Minibinder mutants against a Bifidobacterium sterol carrier family protein

The target was a sterol carrier family protein from an unclassified Bifidobacterium.

Target sequence: MAAIREQDISKGMAALDAWRKVADAHRREPLEARLAFSPDGLPRNTWAMAVRYSLYLLENKAPGPGVEVRVAPWGAVKILDGPKSDPHNLTPPDVIELDPDVWLRLTCGLTKWDEEKNAGRISAVGERDNLSALLPLD

Starting binder: QSEEERLRKLKWYRAEVKIELENGKIIEFTAWRDRNDPSRFNIYADDDEEEEELKKEAEELGAPFAKRLYELIQQ

Structure prediction before any mutation:
Amino acid sequence: MAAIREQDISKGMAALDAWRKVADAHRREPLEARLAFSPDGLPRNTWAMAVRYSLYLLENKAPGPGVEVRVAPWGAVKILDGPKSDPHNLTPPDVIELDPDVWLRLTCGLTKWDEEKNAGRISAVGERDNLSALLPLD
Amino acid sequence: QSEEERLRKLKWYRAEVKIELENGKIIEFTAWRDRNDPSRFNIYADDDEEEEELKKEAEELGAPFAKRLYELIQQ
């Protein structure tokens, strides 16, 4: 299943833009404040669509079956080269799991990968567990 | 490490589900459930009508629906 339905792409773009606009007001704050940024005023659907559209951008930037990136509970994609999951060989993909606010901060460039990782906010299973080279998106 | 053990580090269960009905209709969706809080779940389907129907079934059936999703996403 695709990261975002084709009929929702324009909604996703608008949702990510809305999230980014609120985040941009905090760009010059100290790191601790930027890491704590998680806006309460945006609708649940805006969060979902911003996540789905940003994952769509990530998939386009780095296509492949190698790493599953999960932003629960809104979306997931597989990216980068590498072996597919194969039940016969028991070789599952590497998995990265992030909360939506963590992922969207990274997407918008409000925080960097190592800052979120050092704060304990990146869950990963497997060797390919660093997406810093692909971020920010847009 | 087993697949199950690897995935226990993650906060969420996730499953991609494809169901073929007796009339030949195919329903596809992704289901999410928090490992530690069964009341936290989400469904994302290929169209809005199917998604809303699946969400209603999840709310109306409660524990039986949650149990079926749990069984589907426990691999």

None of these binders was made or tested, and all structures and binding effects are predictions.

With W12K+D46Y, predicted binding went down. The mutant could not be placed reliably on the target. W12, on the binder's first strand, had rested against target A72, P73 and E97, whereas loop residue D46 had only grazed the target. Trading a broad ring for a flexible, charged chain was the likelier cause, though the mutations were not tested separately.

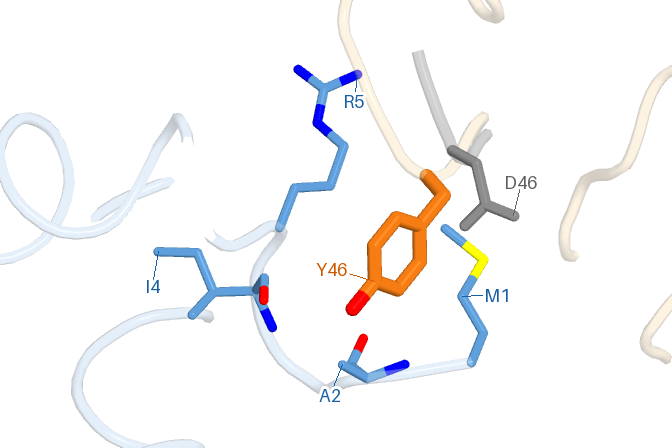
D46Y laid onto the earlier pose near target M1, A2, I4 and R5, with the old side chain gray, the new one orange and the target's residues blue. In every panel, a dashed line is a polar contact in that particular model; the text counts only contacts that most of the models share.

The Y44H+D46R mutant showed poorer predicted binding. On the third strand, Y44 had packed against target M1, R5 and R52 and hydrogen-bonded to the R5 backbone. The smaller histidine lay against target W74 instead. R46 reached target M1 and R5, but apparently did not make up for the change, and binder W12 and N42 both lost interactions with target P73.

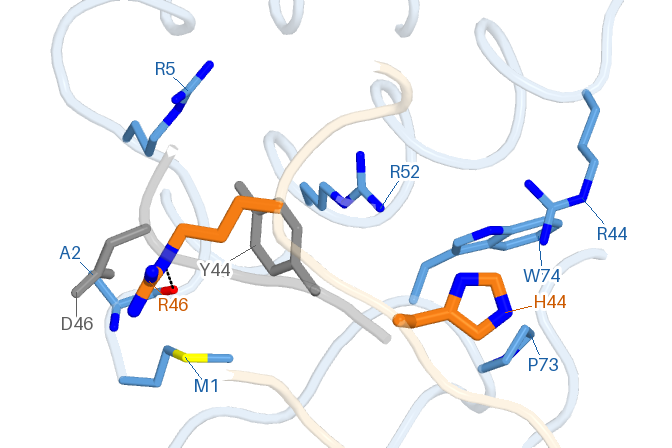
Y44H and D46R with target M1, A2, R5, R44, R52, P73 and W74.

Carrying K18R+S39N, the modelled complex appeared less stable than that of the starting design. Neither the first-strand position 18 nor the loop position 39 touched the target consistently, before or after. The binder's hold around target P73 and G75 loosened, but the contacts did not explain why.

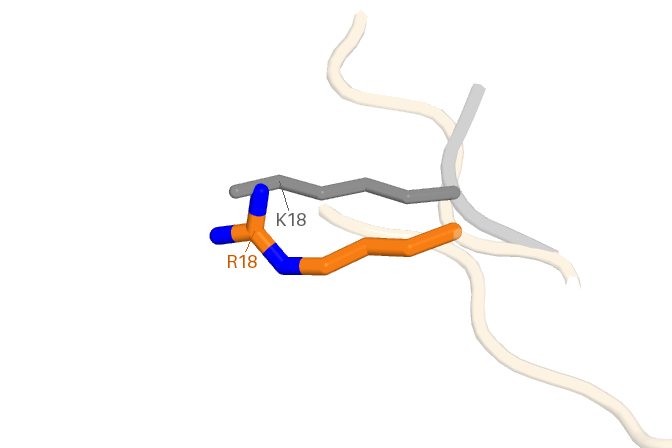
K18R, with no target residue close enough to be drawn.

The R6K+E51A mutant showed reduced binding in the prediction, with no dependable pose. R6, in the first helix, had lain against target P92 and V125 and hydrogen-bonded to the backbone of P93. E51, in the second helix, had formed a salt bridge with target R5. Lysine keeps the charge but lacks arginine's flat hydrogen-bonding group, and alanine cannot form a salt bridge, so either could have been responsible.

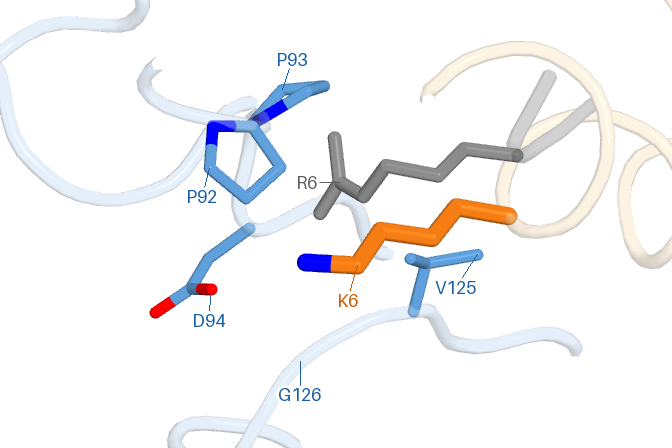
R6K with target P92, P93, D94, V125 and G126.

The computed effect of L10A+E51D was strongly unfavorable, and the binding pose became uncertain. L10, in the loop before the first strand, had nestled among target V95, E97 and V125. Alanine probably left this largely nonpolar patch uncovered, while the shorter aspartate may have struggled to reach target R5.

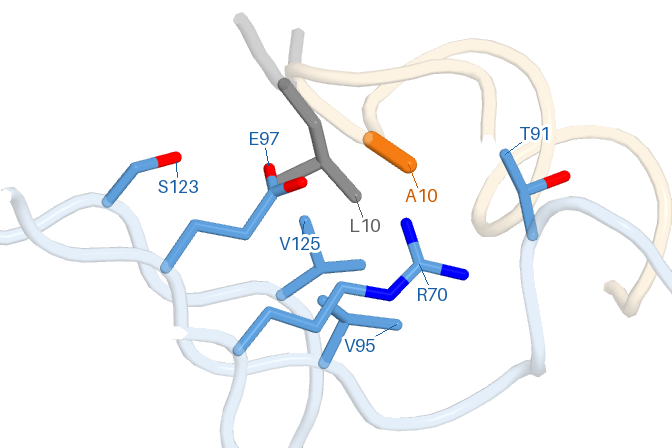
L10A with target R70, T91, V95, E97, S123 and V125.

With W32F+A45V, predicted binding stayed about the same, and the mutations were not kept. On the second strand, phenylalanine preserved the packing of W32 against target R70, A72, P73 and G75, but gave up A76 and the hydrogen bond to the P73 backbone. V45, on the third strand, lost the backbone hydrogen bond that A45 had made with target R5. An aromatic ring at 32 seemed sufficient in this setting.

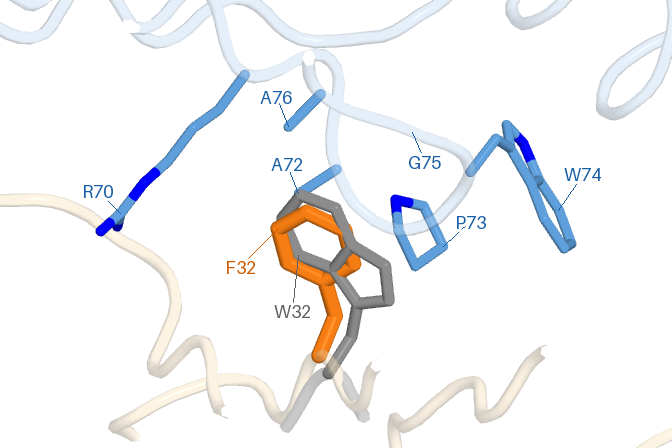
W32F with target R70, A72, P73, W74, G75 and A76.

The L10M+W12Y mutant showed far poorer predicted binding and no well-defined pose. Both changes were conservative, but they affected nearby residues that shared target E97 and together spanned the surface from V95 to P73. Methionine is more flexible than leucine and tyrosine is smaller than tryptophan, suggesting that shape mattered here as well as hydrophobicity.

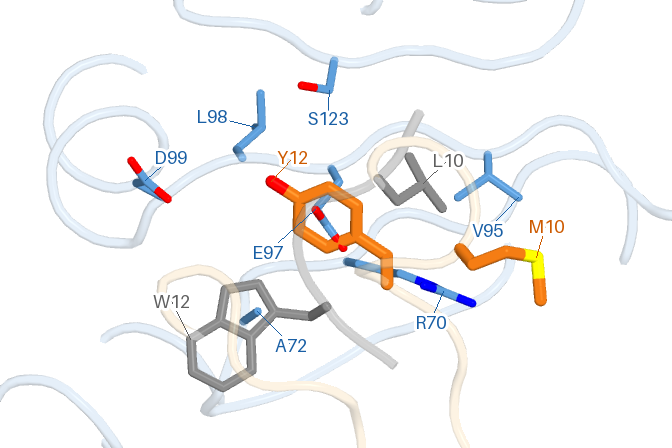
L10M and W12Y laid onto the earlier pose near target R70, A72, V95, E97, L98, D99 and S123.

Carrying I43V+D47S, the modelled complex appeared more stable, and this became the best design so far. Position 43, on the third strand, stayed clear of the target. Loop residue D47 had only brushed target R5, whereas S47 hydrogen-bonded to it through its backbone, so a small neutral residue may have let the loop settle closer. Binder W12 also gained a backbone hydrogen bond to target E97, while binder R14 lost its salt bridge to target E68.

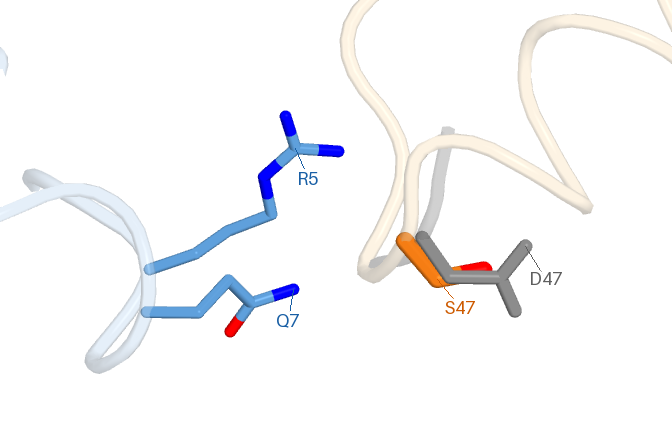
D47S with target R5 and Q7.

The R14Y+E51Y mutant showed reduced predicted binding. On the first strand, Y14 retained the packing of R14 against target R70 and A76 and added E68. Y51, however, lost the salt bridge to target R5 and found no replacement, and the bridge from binder K11 to target D99 also disappeared. These losses may have outweighed anything the ring at 14 offered.

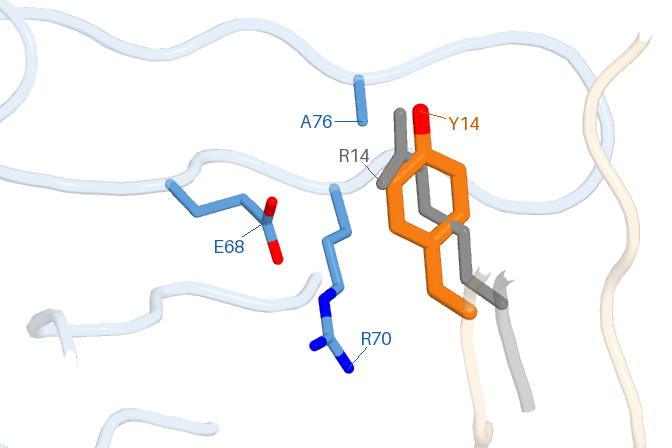
R14Y with target E68, R70 and A76.

The predicted effect of F29Y+E51I was very unfavorable, leaving no trustworthy pose. Isoleucine could not replace the charge pairing of E51 with target R5. F29, on the second strand, had made no lasting contact with the target, so any harm from the added hydroxyl was probably to the binder's own packing.

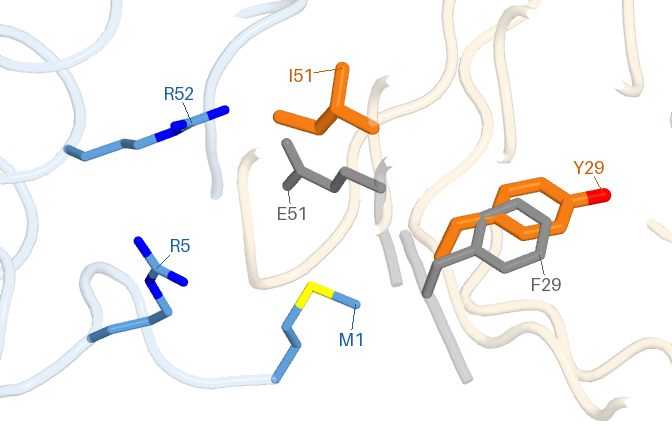
F29Y and E51I with target M1, R5 and R52.

With L7W+K9Y, computed binding fell. In the first helix, L7 had skimmed target V95, and the much larger tryptophan only skimmed R70 instead. In the following loop, Y9 packed against target V125 but lost the hydrogen bond of K9 to the A124 backbone. Binder L10 came away from V125, so the added bulk may have displaced useful packing.

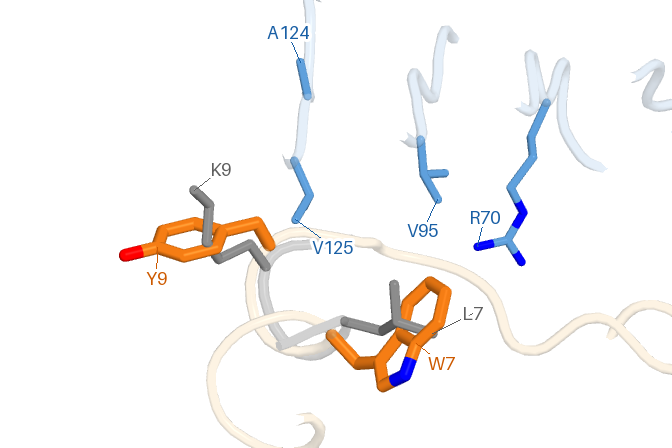
L7W and K9Y with target R70, V95, A124 and V125.

The W12Y+Y44G mutant showed much poorer predicted binding and could not be positioned with confidence. W12 had packed against target A72, P73 and E97, with backbone hydrogen bonds to R70 and E97, while Y44 had leaned on target R5 and R52. Shrinking one ring and removing the other presumably weakened both areas, although their shares could not be separated.

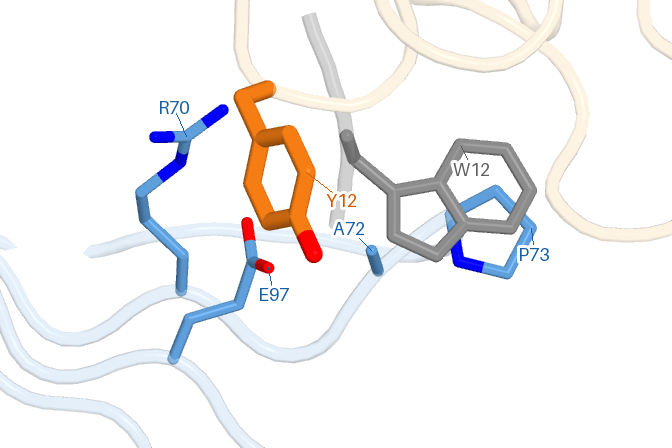
W12Y laid onto the earlier pose near target R70, A72, P73 and E97.

Carrying F29M+D48Q, the modelled complex appeared far less stable than that of the best design so far. D48, in the second helix, had formed a salt bridge with target R5, whereas the neutral glutamine merely grazed target N45. Position 29 remained away from the target. The lost charge pair, altered packing within the binder, or both could account for the drop.

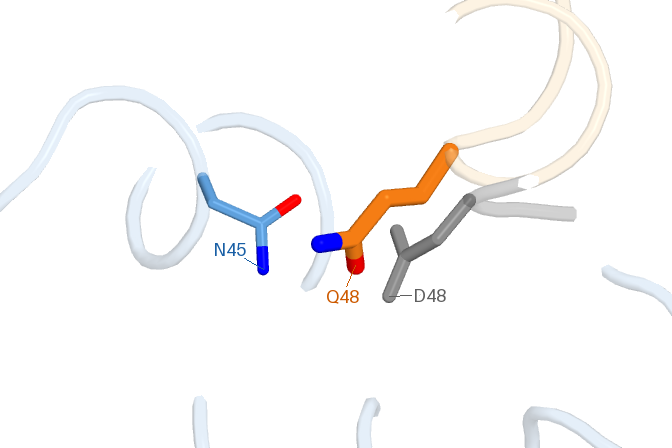
D48Q near target N45, with the old binder laid onto the new pose.

The E3Y+F29Q mutant showed sharply reduced predicted binding, and its pose was unresolved. E3, in the first helix, had been only lightly in touch with target P92, and F29 had no regular target partner. The contacts explained little, but a polar glutamine in place of phenylalanine could have unsettled the binder's fold.

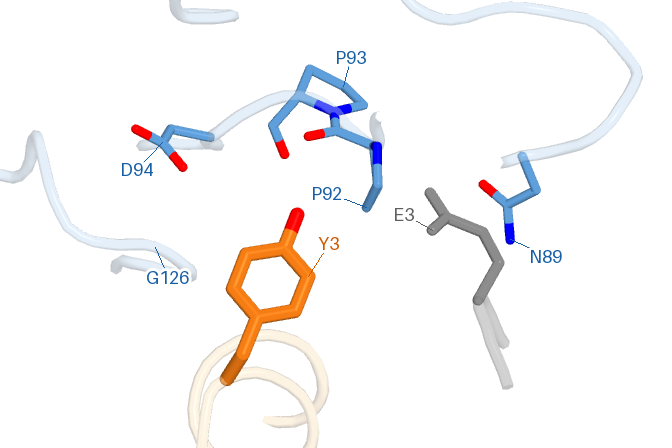
E3Y laid onto the earlier pose near target N89, P92, P93, D94 and G126.

The predicted effect of R14F+E50D was favorable, and this mutant became the best design so far. F14 packed against target E68, R70 and A76, where arginine had covered only R70 and A76. A neutral ring may suit this spot because it can lie along target R70 without repelling it. Tyrosine had made the same contacts, but had come paired with the loss of E51. Position 50, in the second helix, stayed off the target, though its contribution could not be excluded. Binder L7 also gained packing against target V95 and V125.

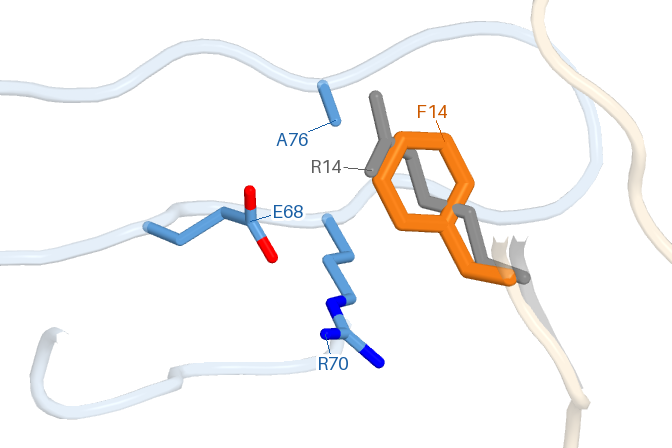
R14F with target E68, R70 and A76.

With Y44G+D46R, predicted binding went up, making this the best design so far. The binder shifted on the target. G44 gave up the tyrosine's hold on target R5 and R52 and only brushed P73 and W74. Where D46 had packed against target M1 alone, R46 lay along M1, A2 and R5, despite sharing the charge of R5, and made a backbone hydrogen bond to R52. Binder L10 also reached target S123. Each mutation had fared badly with a different partner in an earlier design, so removing the ring may have made room for a pose that suited the long arginine.

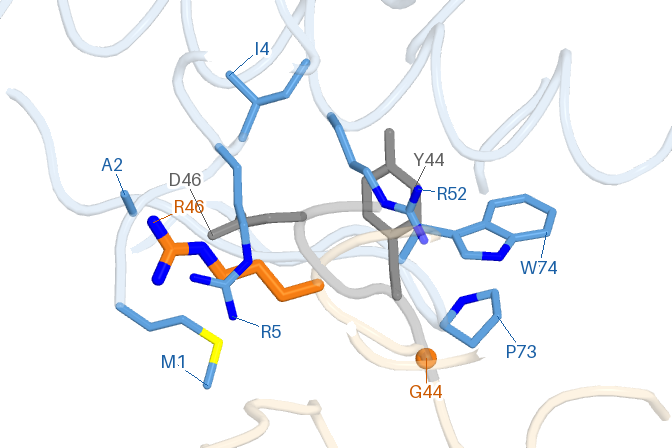
Y44G and D46R near target M1, A2, I4, R5, R52, P73 and W74, with the old binder laid onto the new pose.

The F41I+A45V mutant showed far poorer predicted binding, with no reliable pose. Both positions lay on the third strand, where F41 had no sustained target contact and A45 now made a backbone hydrogen bond to target R52. A45V had been tolerated alongside W32F, so either the shifted pose left less room for valine or F41I disturbed the fold.

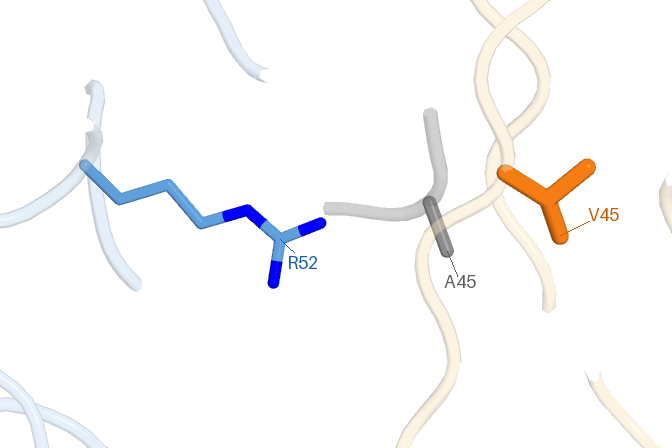
A45V with target R52.

Carrying E28Q+F29I, the modelled complex appeared much less stable. On the second strand, Q28 packed against target M1 as E28 had, while I29 lost the faint touch of F29 on that residue. The binder moved, and its hydrogen bonds from T30 to the target P73 backbone and from K9 to the target A124 backbone broke. This again suggested a structural role for F29.

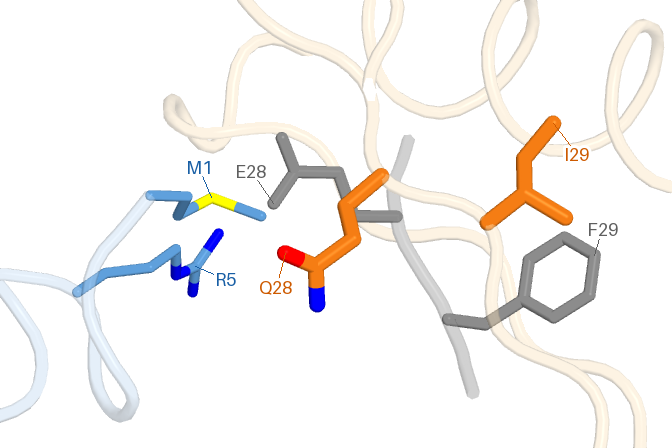
E28Q and F29I with target M1 and R5.

The W12Y+A45V mutant showed greatly reduced predicted binding, and no clear pose emerged. W12 had packed against target A72 and E97, and the A45 backbone had bonded to target R52. Either mutation could have contributed, but every replacement of W12, whatever its partner, had now left the pose uncertain.

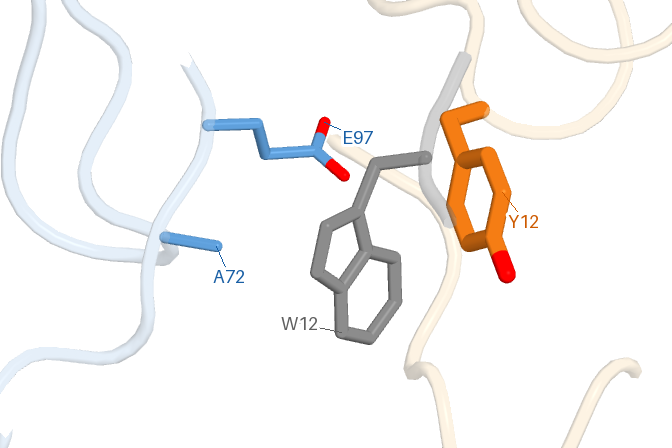
W12Y laid onto the earlier pose near target A72 and E97.

The best design overall carried R14F+I43V+Y44G+D46R+D47S+E50D. It had a confidently modelled interface and was predicted to bind far better than the starting design.

Final binder: QSEEERLRKLKWYFAEVKIELENGKIIEFTAWRDRNDPSRFNVGARSDEDEEELKKEAEELGAPFAKRLYELIQQ

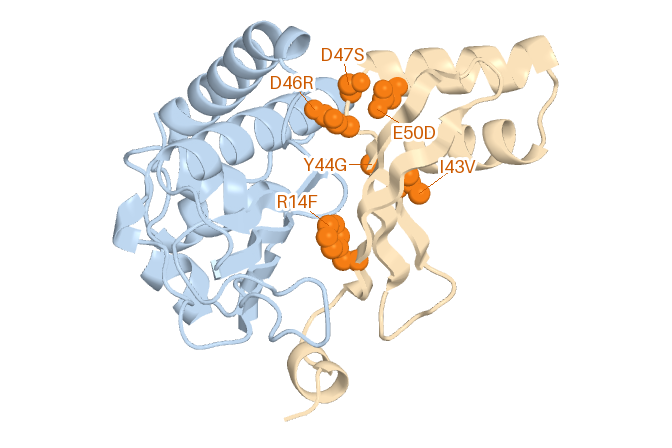
The final complex, with the target pale blue, the binder pale orange and the side chains that differ from the start as orange spheres.

The predictions favored a binder that covered three areas of this target. At target V95, E97, S123 and V125, they favored leucine at binder position 10, flanked by L7 and by R6 and K9, which hydrogen-bonded to the target backbone. Along target R70 to A76, they favored aromatic side chains: tryptophan at 12, phenylalanine at 14, and tryptophan at 32, where phenylalanine was also tolerated. Around the target's N-terminus and R52, they favored glycine at 44 together with arginine at 46, and small residues at 45 and 47. Acidic residues in the second helix suited the basic surface there, with binder D48 finally pairing with target K11 and R52, and binder D50 with target R5.

The predictions argued against replacing binder W12 or L10, adding bulk at 7 and 9, or removing the charge at 48. Every mutant that changed E51 also fared worse, although that residue had left the interface in the final pose, and every mutant that changed F29 fared far worse despite its minimal contact with the target. Because all mutations came in pairs, these preferences were inferred from combinations, with the repeated results at 12, 29 and 51 giving the strongest support.